Student: The target is a LysR-family regulatory helix-turn-helix protein from Paracidovorax cattleyae.

Target sequence: MASMYLPHLAYLRAVIEHGSFAAAARVCGVSQPAVSHGMRMLQARFDAPLLVREGRRRVPTELALRVAAESRPLAEGIEALVPGGQGRHPAAPGCCAPA

Starting nanobody, numbered sequentially like the target: QVQLQESGGGLVQAGGSLRLSCAVSGIIVSTNMMYWYRQAPGKQRELVAIINRVGQPYYADSAKGRFTISRDNTKNTVYLQMDNLKPEDTAVYYCNAVTKIGEYWGQGTQVTVSS

Here is the predicted structure of the unmutated complex.
Amino acid sequence: MASMYLPHLAYLRAVIEHGSFAAAARVCGVSQPAVSHGMRMLQARFDAPLLVREGRRRVPTELALRVAAESRPLAEGIEALVPGGQGRHPAAPGCCAPA
Amino acid sequence: QVQLQESGGGLVQAGGSLRLSCAVSGIIVSTNMMYWYRQAPGKQRELVAIINRVGQPYYADSAKGRFTISRDNTKNTVYLQMDNLKPEDTAVYYCNAVTKIGEYWGQGTQVTVSS
């Protein structure tokens, strides 16, 4: 079922877009542990790291950047099929996925 | 109407530098995800760099340490500074903007690095 990790993909996009787990949680309307859990689930699914430490910072891997970029049109395409879902994102700034 | 227009490509010798510009109209670069991609002949288009909504840059492995993405909010323009260029950097470079309304691409600018 394609929707099983759509929220986790949205969390990844938000982390990359907004630069922190705290900011991603805020814009997605979820707790920071939920964002952290989503990142662990995605890493397990891809069997690869999505964030790595470079010095004192955690930065996305190239895989994470590609997954975030490629998942967005998929999420938008699915949302366009939801009854009444066109333009579902204008309610608030933030997470593009179904929240 | 959103438009992206790349410039600054050209021919450069290995070890040289180029700065690409992407002039953007119709959206504000400082509040949107902005990307650079490239495509060499016979290869798939590949990500080079991202600058996110808060101005943080991220790089593909091939670009780290040599390329710098930046933006100038007063000119609504995104840049790619490319240093220590190598022949394998030869490609058409594309600017890409992703908004909640749509995805937009520039026409591309050719970068050719001679050995």

Tutor: All structures and binding outcomes here are computed, not measured.

Student: The binder's I50, in CDR2, rests against target L65. What does I50V do?

Tutor: Predicted affinity increases, making this candidate the baseline. Valine still meets L65, so the smaller hydrophobic side chain may fit more comfortably.

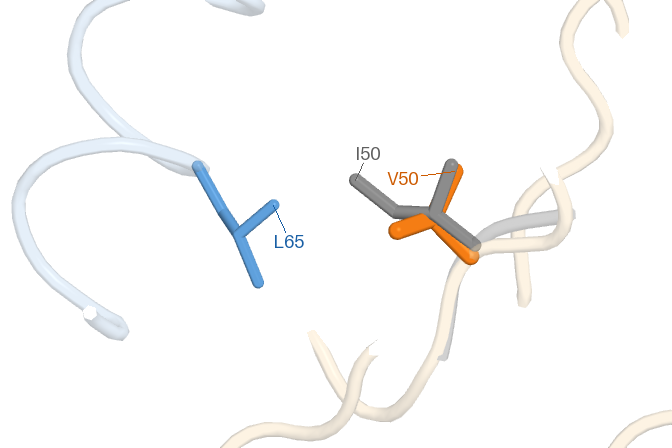
I50V beside target L65, with the old side chain gray, the new one orange and target residues blue. The close-ups each come from a single predicted structure, whose polar contacts are dashed; some don't hold up in repeat predictions, and the text doesn't count them.

Student: And K100R in CDR3, where the lysine has no steady target contact?

Tutor: Predicted affinity is essentially unchanged. Arginine finds no lasting partner either, and lysine stays.

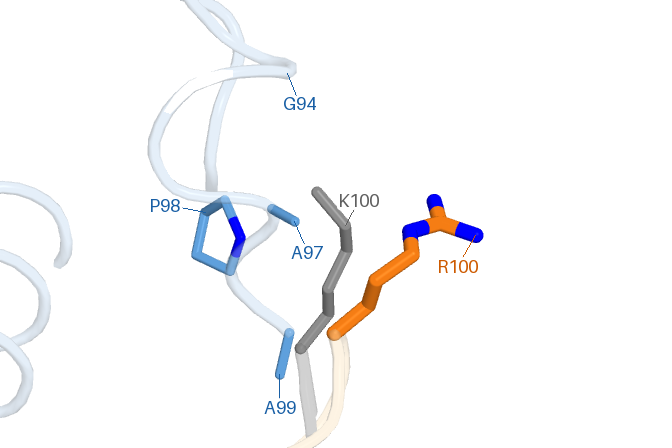
K100R with target G94, A97, P98 and A99.

Student: Binder Y58 touches target I16, V59, P60 and L65, while binder I101 has no stable contact. What about Y58L/I101R?

Tutor: The calculation favors the pair, and both are kept. L58 retains P60 and L65, and R101 forms a backbone-to-backbone hydrogen bond with target A99. This candidate alone cannot apportion the credit.

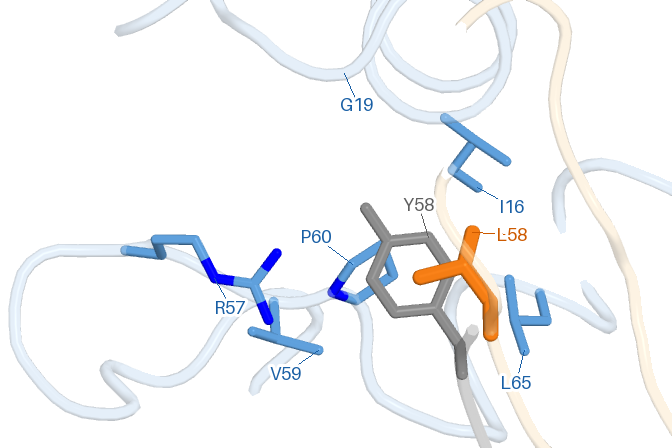
Y58L with target I16, V59, P60 and L65.

Student: Binder E103 makes a salt bridge with target R72. How does E103L fare?

Tutor: Predicted affinity falls sharply, and the binder cannot be placed reliably. Leucine cannot pair with arginine's positive charge, a likely cause, so E103 stays.

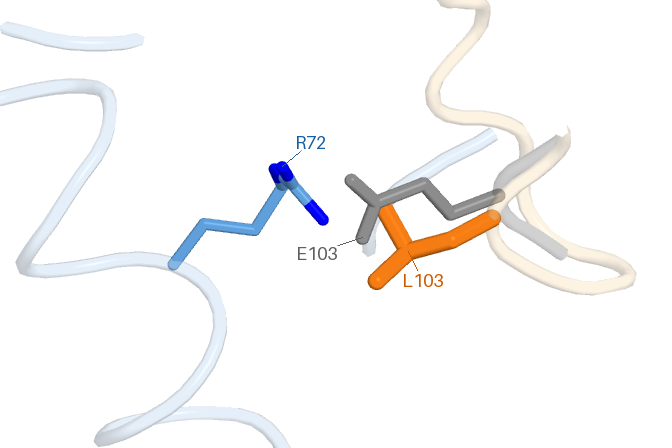
E103L laid onto the earlier pose, with target R72.

Student: What about T99V, at a CDR3 threonine that grazes target A99?

Tutor: Predicted affinity rises, and V99 joins the baseline. It has no steady target contact, so the contacts don't explain the gain.

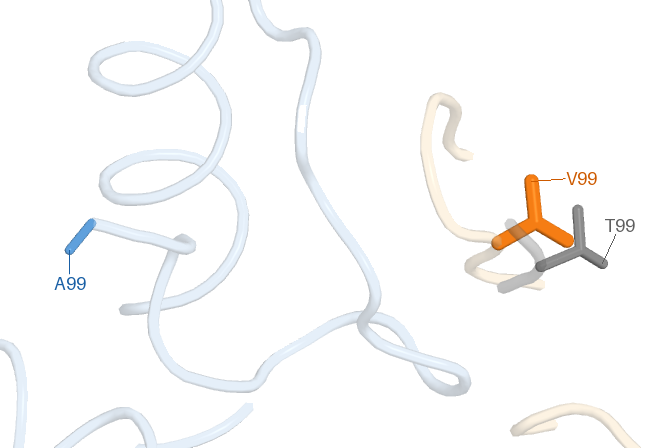
T99V with target A99.

Student: Binder L58 lies against target P60 and L65. What if L58Y restores the tyrosine?

Tutor: Predicted affinity decreases, so leucine stays. Tyrosine adds target I16 and V59, and binder V50 regains contact with L65, but binder V54 loses target H18. The larger ring may shift CDR2; touching more residues need not mean fitting better.

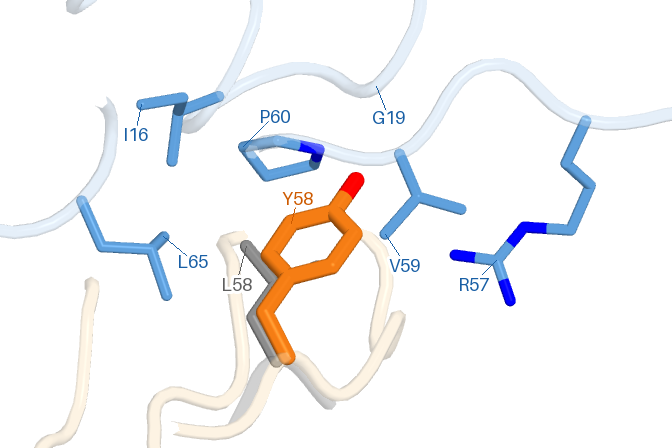
L58Y with target I16, V59, P60 and L65.

Student: Binder V99 lacks a steady partner. Does V99M change anything?

Tutor: Predicted affinity holds level, and valine remains. Methionine only brushes target R72 and E76, probably too lightly to matter.

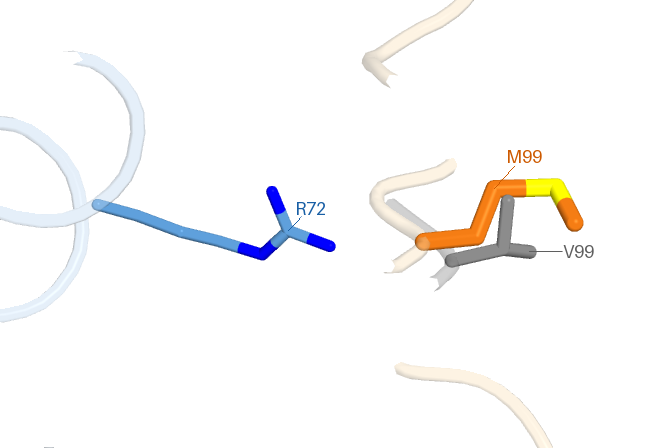
V99M with target R72.

Student: Binder N52 hydrogen-bonds to the backbone of target I16 and touches E17, while binder L58 meets target P60 and L65. What about N52S/L58F?

Tutor: The calculation strongly disfavors this candidate and finds no dependable binding arrangement. Serine may be too short for the hydrogen bond, though either replacement could be responsible.

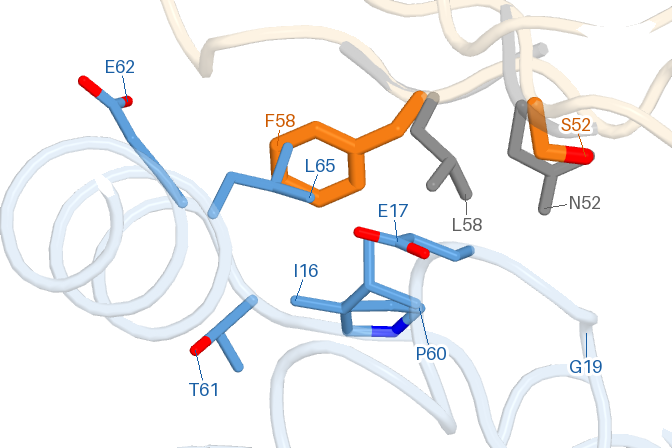
N52S/L58F laid onto the earlier pose, with target I16, E17, P60 and L65.

Student: And L58F alone, at that same P60 and L65 contact?

Tutor: Predicted affinity is about the same, so leucine stays. Phenylalanine adds target I16 and V59, and binder V50 touches L65. Since this ring is tolerated, the previous loss probably came from N52S or the combination.

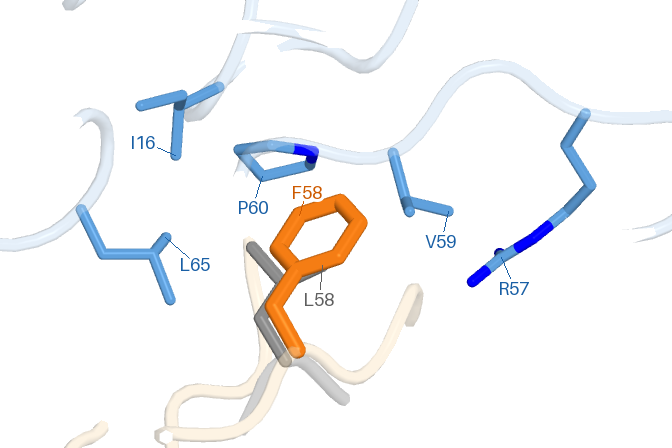
L58F with target I16, V59, P60 and L65.

Student: Binder R53 lies against target E17, with a salt bridge and a backbone hydrogen bond. Binder K100 now touches target P93. What does R53H/K100I do?

Tutor: Predicted affinity falls steeply. H53 keeps the backbone bond and touches target E17 and H18, but loses the salt bridge, while I100 has no steady contact. Either change could contribute, and neither is kept.

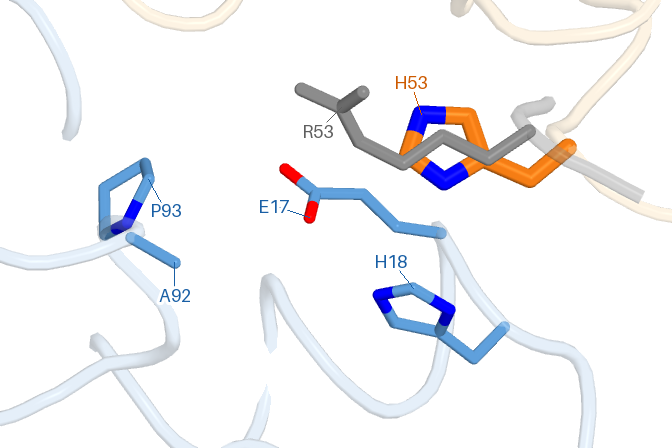
R53H with target E17, H18, A92 and P93.

Student: With binder K100 now against target P93, how does K100R fare?

Tutor: There is no appreciable change in predicted affinity, and lysine stays. Arginine reaches target R88 and P98, but repulsion from R88's like charge may cancel any benefit.

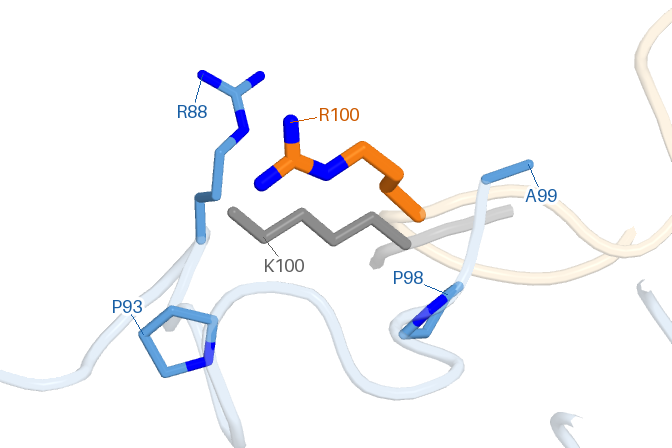
K100R with target R88, P93 and P98.

Student: What about L58P, replacing the leucine beside target P60 and L65?

Tutor: It is heavily disfavored by the calculation, with no trustworthy placement of the binder. Proline restricts the backbone and lacks an amide hydrogen, so it may distort this stretch of CDR2.

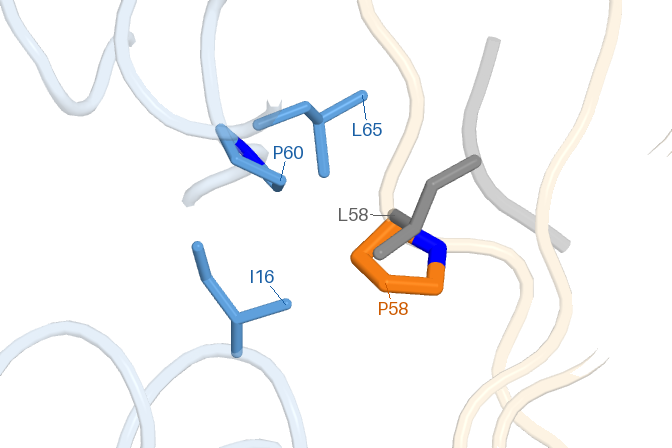
L58P with target I16, P60 and L65.

Student: Binder Q56 skims target G19 and V59, and binder K100 meets target P93. What follows from Q56K/K100H?

Tutor: Predicted affinity decreases greatly, so the baseline stands. The modelled complex is too uncertain to read contacts from, and neither replacement can be singled out.

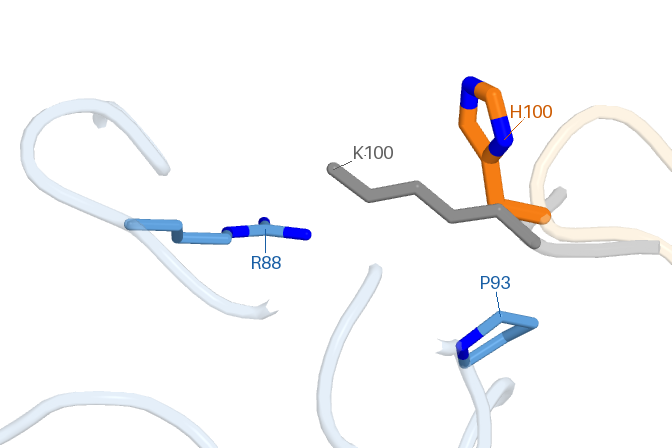
K100H laid onto the earlier pose, with target R88 and P93.

Student: Binder Y59 makes only glancing contact with target L65. What about Y59D?

Tutor: Predicted affinity falls a long way. Aspartate still grazes L65; binder A60 loses target E62, while binder K100 gains target P98. Perhaps tyrosine supports the neighboring binder segment, or added negative charge is unwelcome near E62.

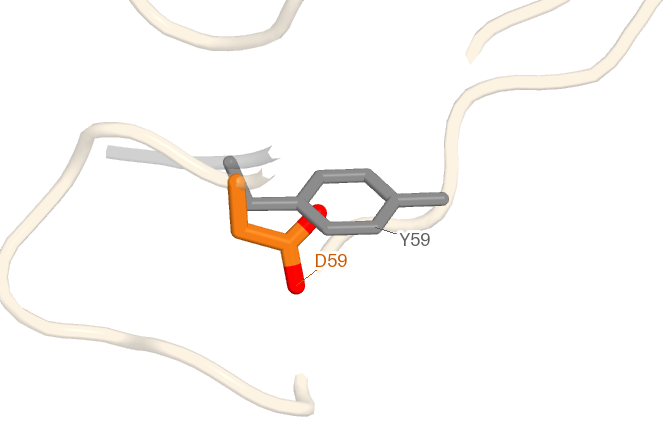
Y59D, with no target residue close enough to be drawn.

Student: And Y59W, keeping an aromatic ring at that light L65 contact?

Tutor: The calculation disfavors it, though less severely, and tyrosine stays. Tryptophan grazes L65 too, so the contacts offer no explanation. Tyrosine may better suit the binder's own structure.

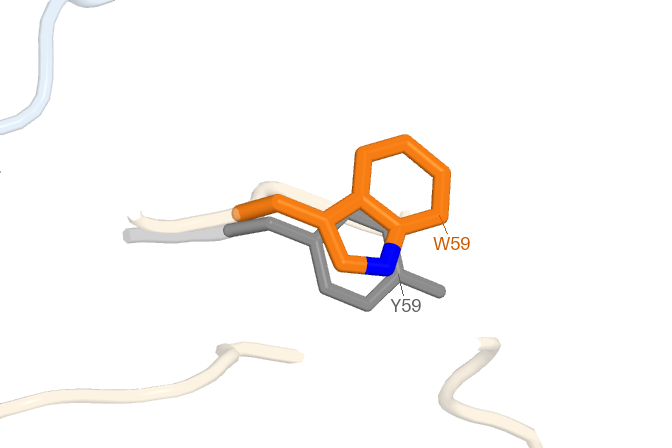
Y59W, with no target residue near enough to show.

Student: Binder V54 touches target H18, and binder V98 touches target R72. How does V54N/V98Y do?

Tutor: Predicted affinity decreases, and both valines stay. N54 hydrogen-bonds to the backbone of H18, and Y98 still meets R72. Burying a polar group or accommodating the ring may cost more than the bond returns, but the effects cannot be separated.

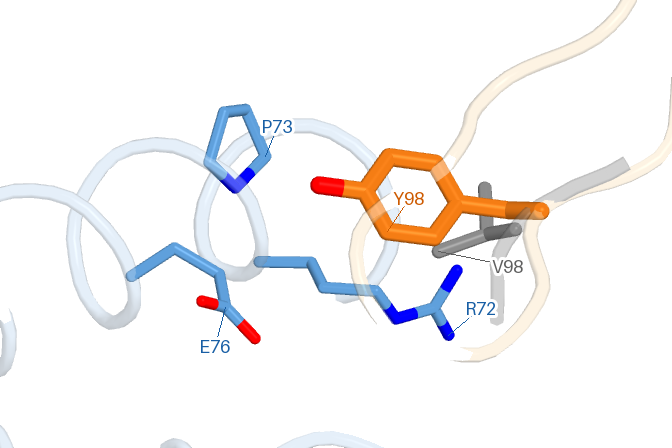
V98Y with target R72, P73 and E76.

Student: What about R53I, given the arginine's salt bridge and backbone bond to target E17?

Tutor: Predicted affinity hardly moves, and arginine stays. Isoleucine keeps the backbone bond and lies against target E17 and H18, so the salt bridge seems replaceable. Its loss alone is therefore unlikely to explain R53H/K100I.

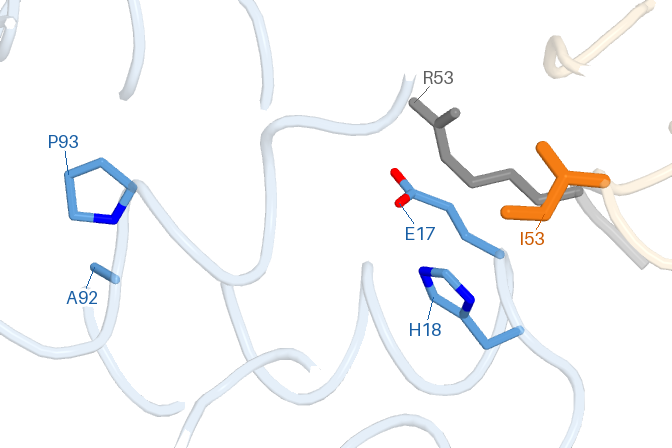
R53I with target E17, H18, A92 and P93.

Student: And R53D/L58V, changing the arginine at target E17 and the leucine at target P60 and L65?

Tutor: Predicted affinity falls markedly, and no reliable complex emerges. Aspartate may repel E17, and valine may be too short for the hydrophobic patch, but neither is tested alone.

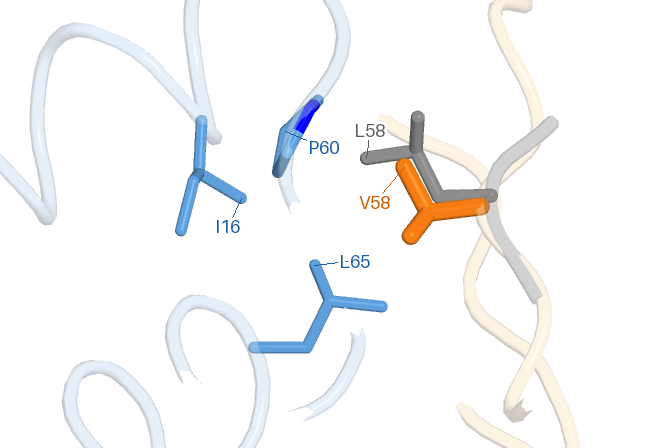
L58V laid onto the earlier pose, with target I16, P60 and L65.

Student: Which design is best overall?

Tutor: The baseline carrying I50V/Y58L/T99V/I101R. Its predicted affinity is far above the starting design's, and its interface is modelled with confidence.

Final sequence: QVQLQESGGGLVQAGGSLRLSCAVSGIIVSTNMMYWYRQAPGKQRELVAVINRVGQPLYADSAKGRFTISRDNTKNTVYLQMDNLKPEDTAVYYCNAVVKRGEYWGQGTQVTVSS

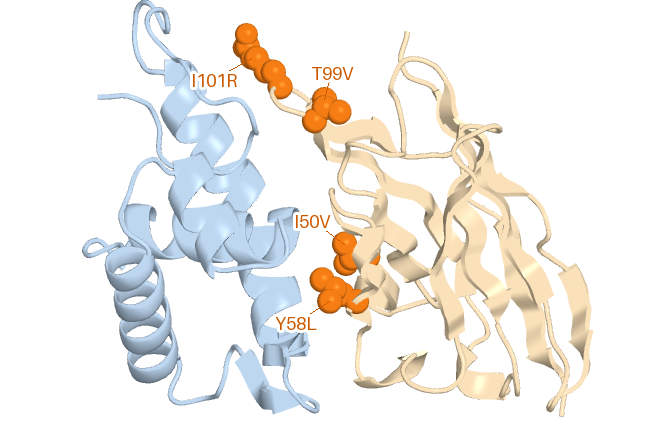
The final complex, target pale blue and binder pale orange, with side chains that differ from the start as orange spheres.

Student: What does this target want from a binder?

Tutor: The predictions favor a CDR2 that engages target I16, E17 and H18. Binder N52 supplies a hydrogen bond to the target backbone, position 53 bonds through its own backbone with either arginine or isoleucine, and V54 adds nonpolar contact, as does M33 from CDR1. The target's hydrophobic P60 and L65 patch suits leucine or phenylalanine at binder position 58, with valine preferred to isoleucine at 50. In the binder's framework, L47 meets target L65, while A60 and D61 meet target E62.

In CDR3, V98 rests against target R72 and K100 against target P93. Arginine also serves at binder position 100, and valine or methionine at 99. Binder E103 is strongly preferred to leucine, although its salt bridge is not among the final design's contacts.

The predictions argue against proline or tyrosine at binder position 58, and against aspartate or tryptophan in place of Y59, despite its slight contact. Shortening N52 or putting a negative charge at 53 also looks risky, though that evidence comes only from paired replacements.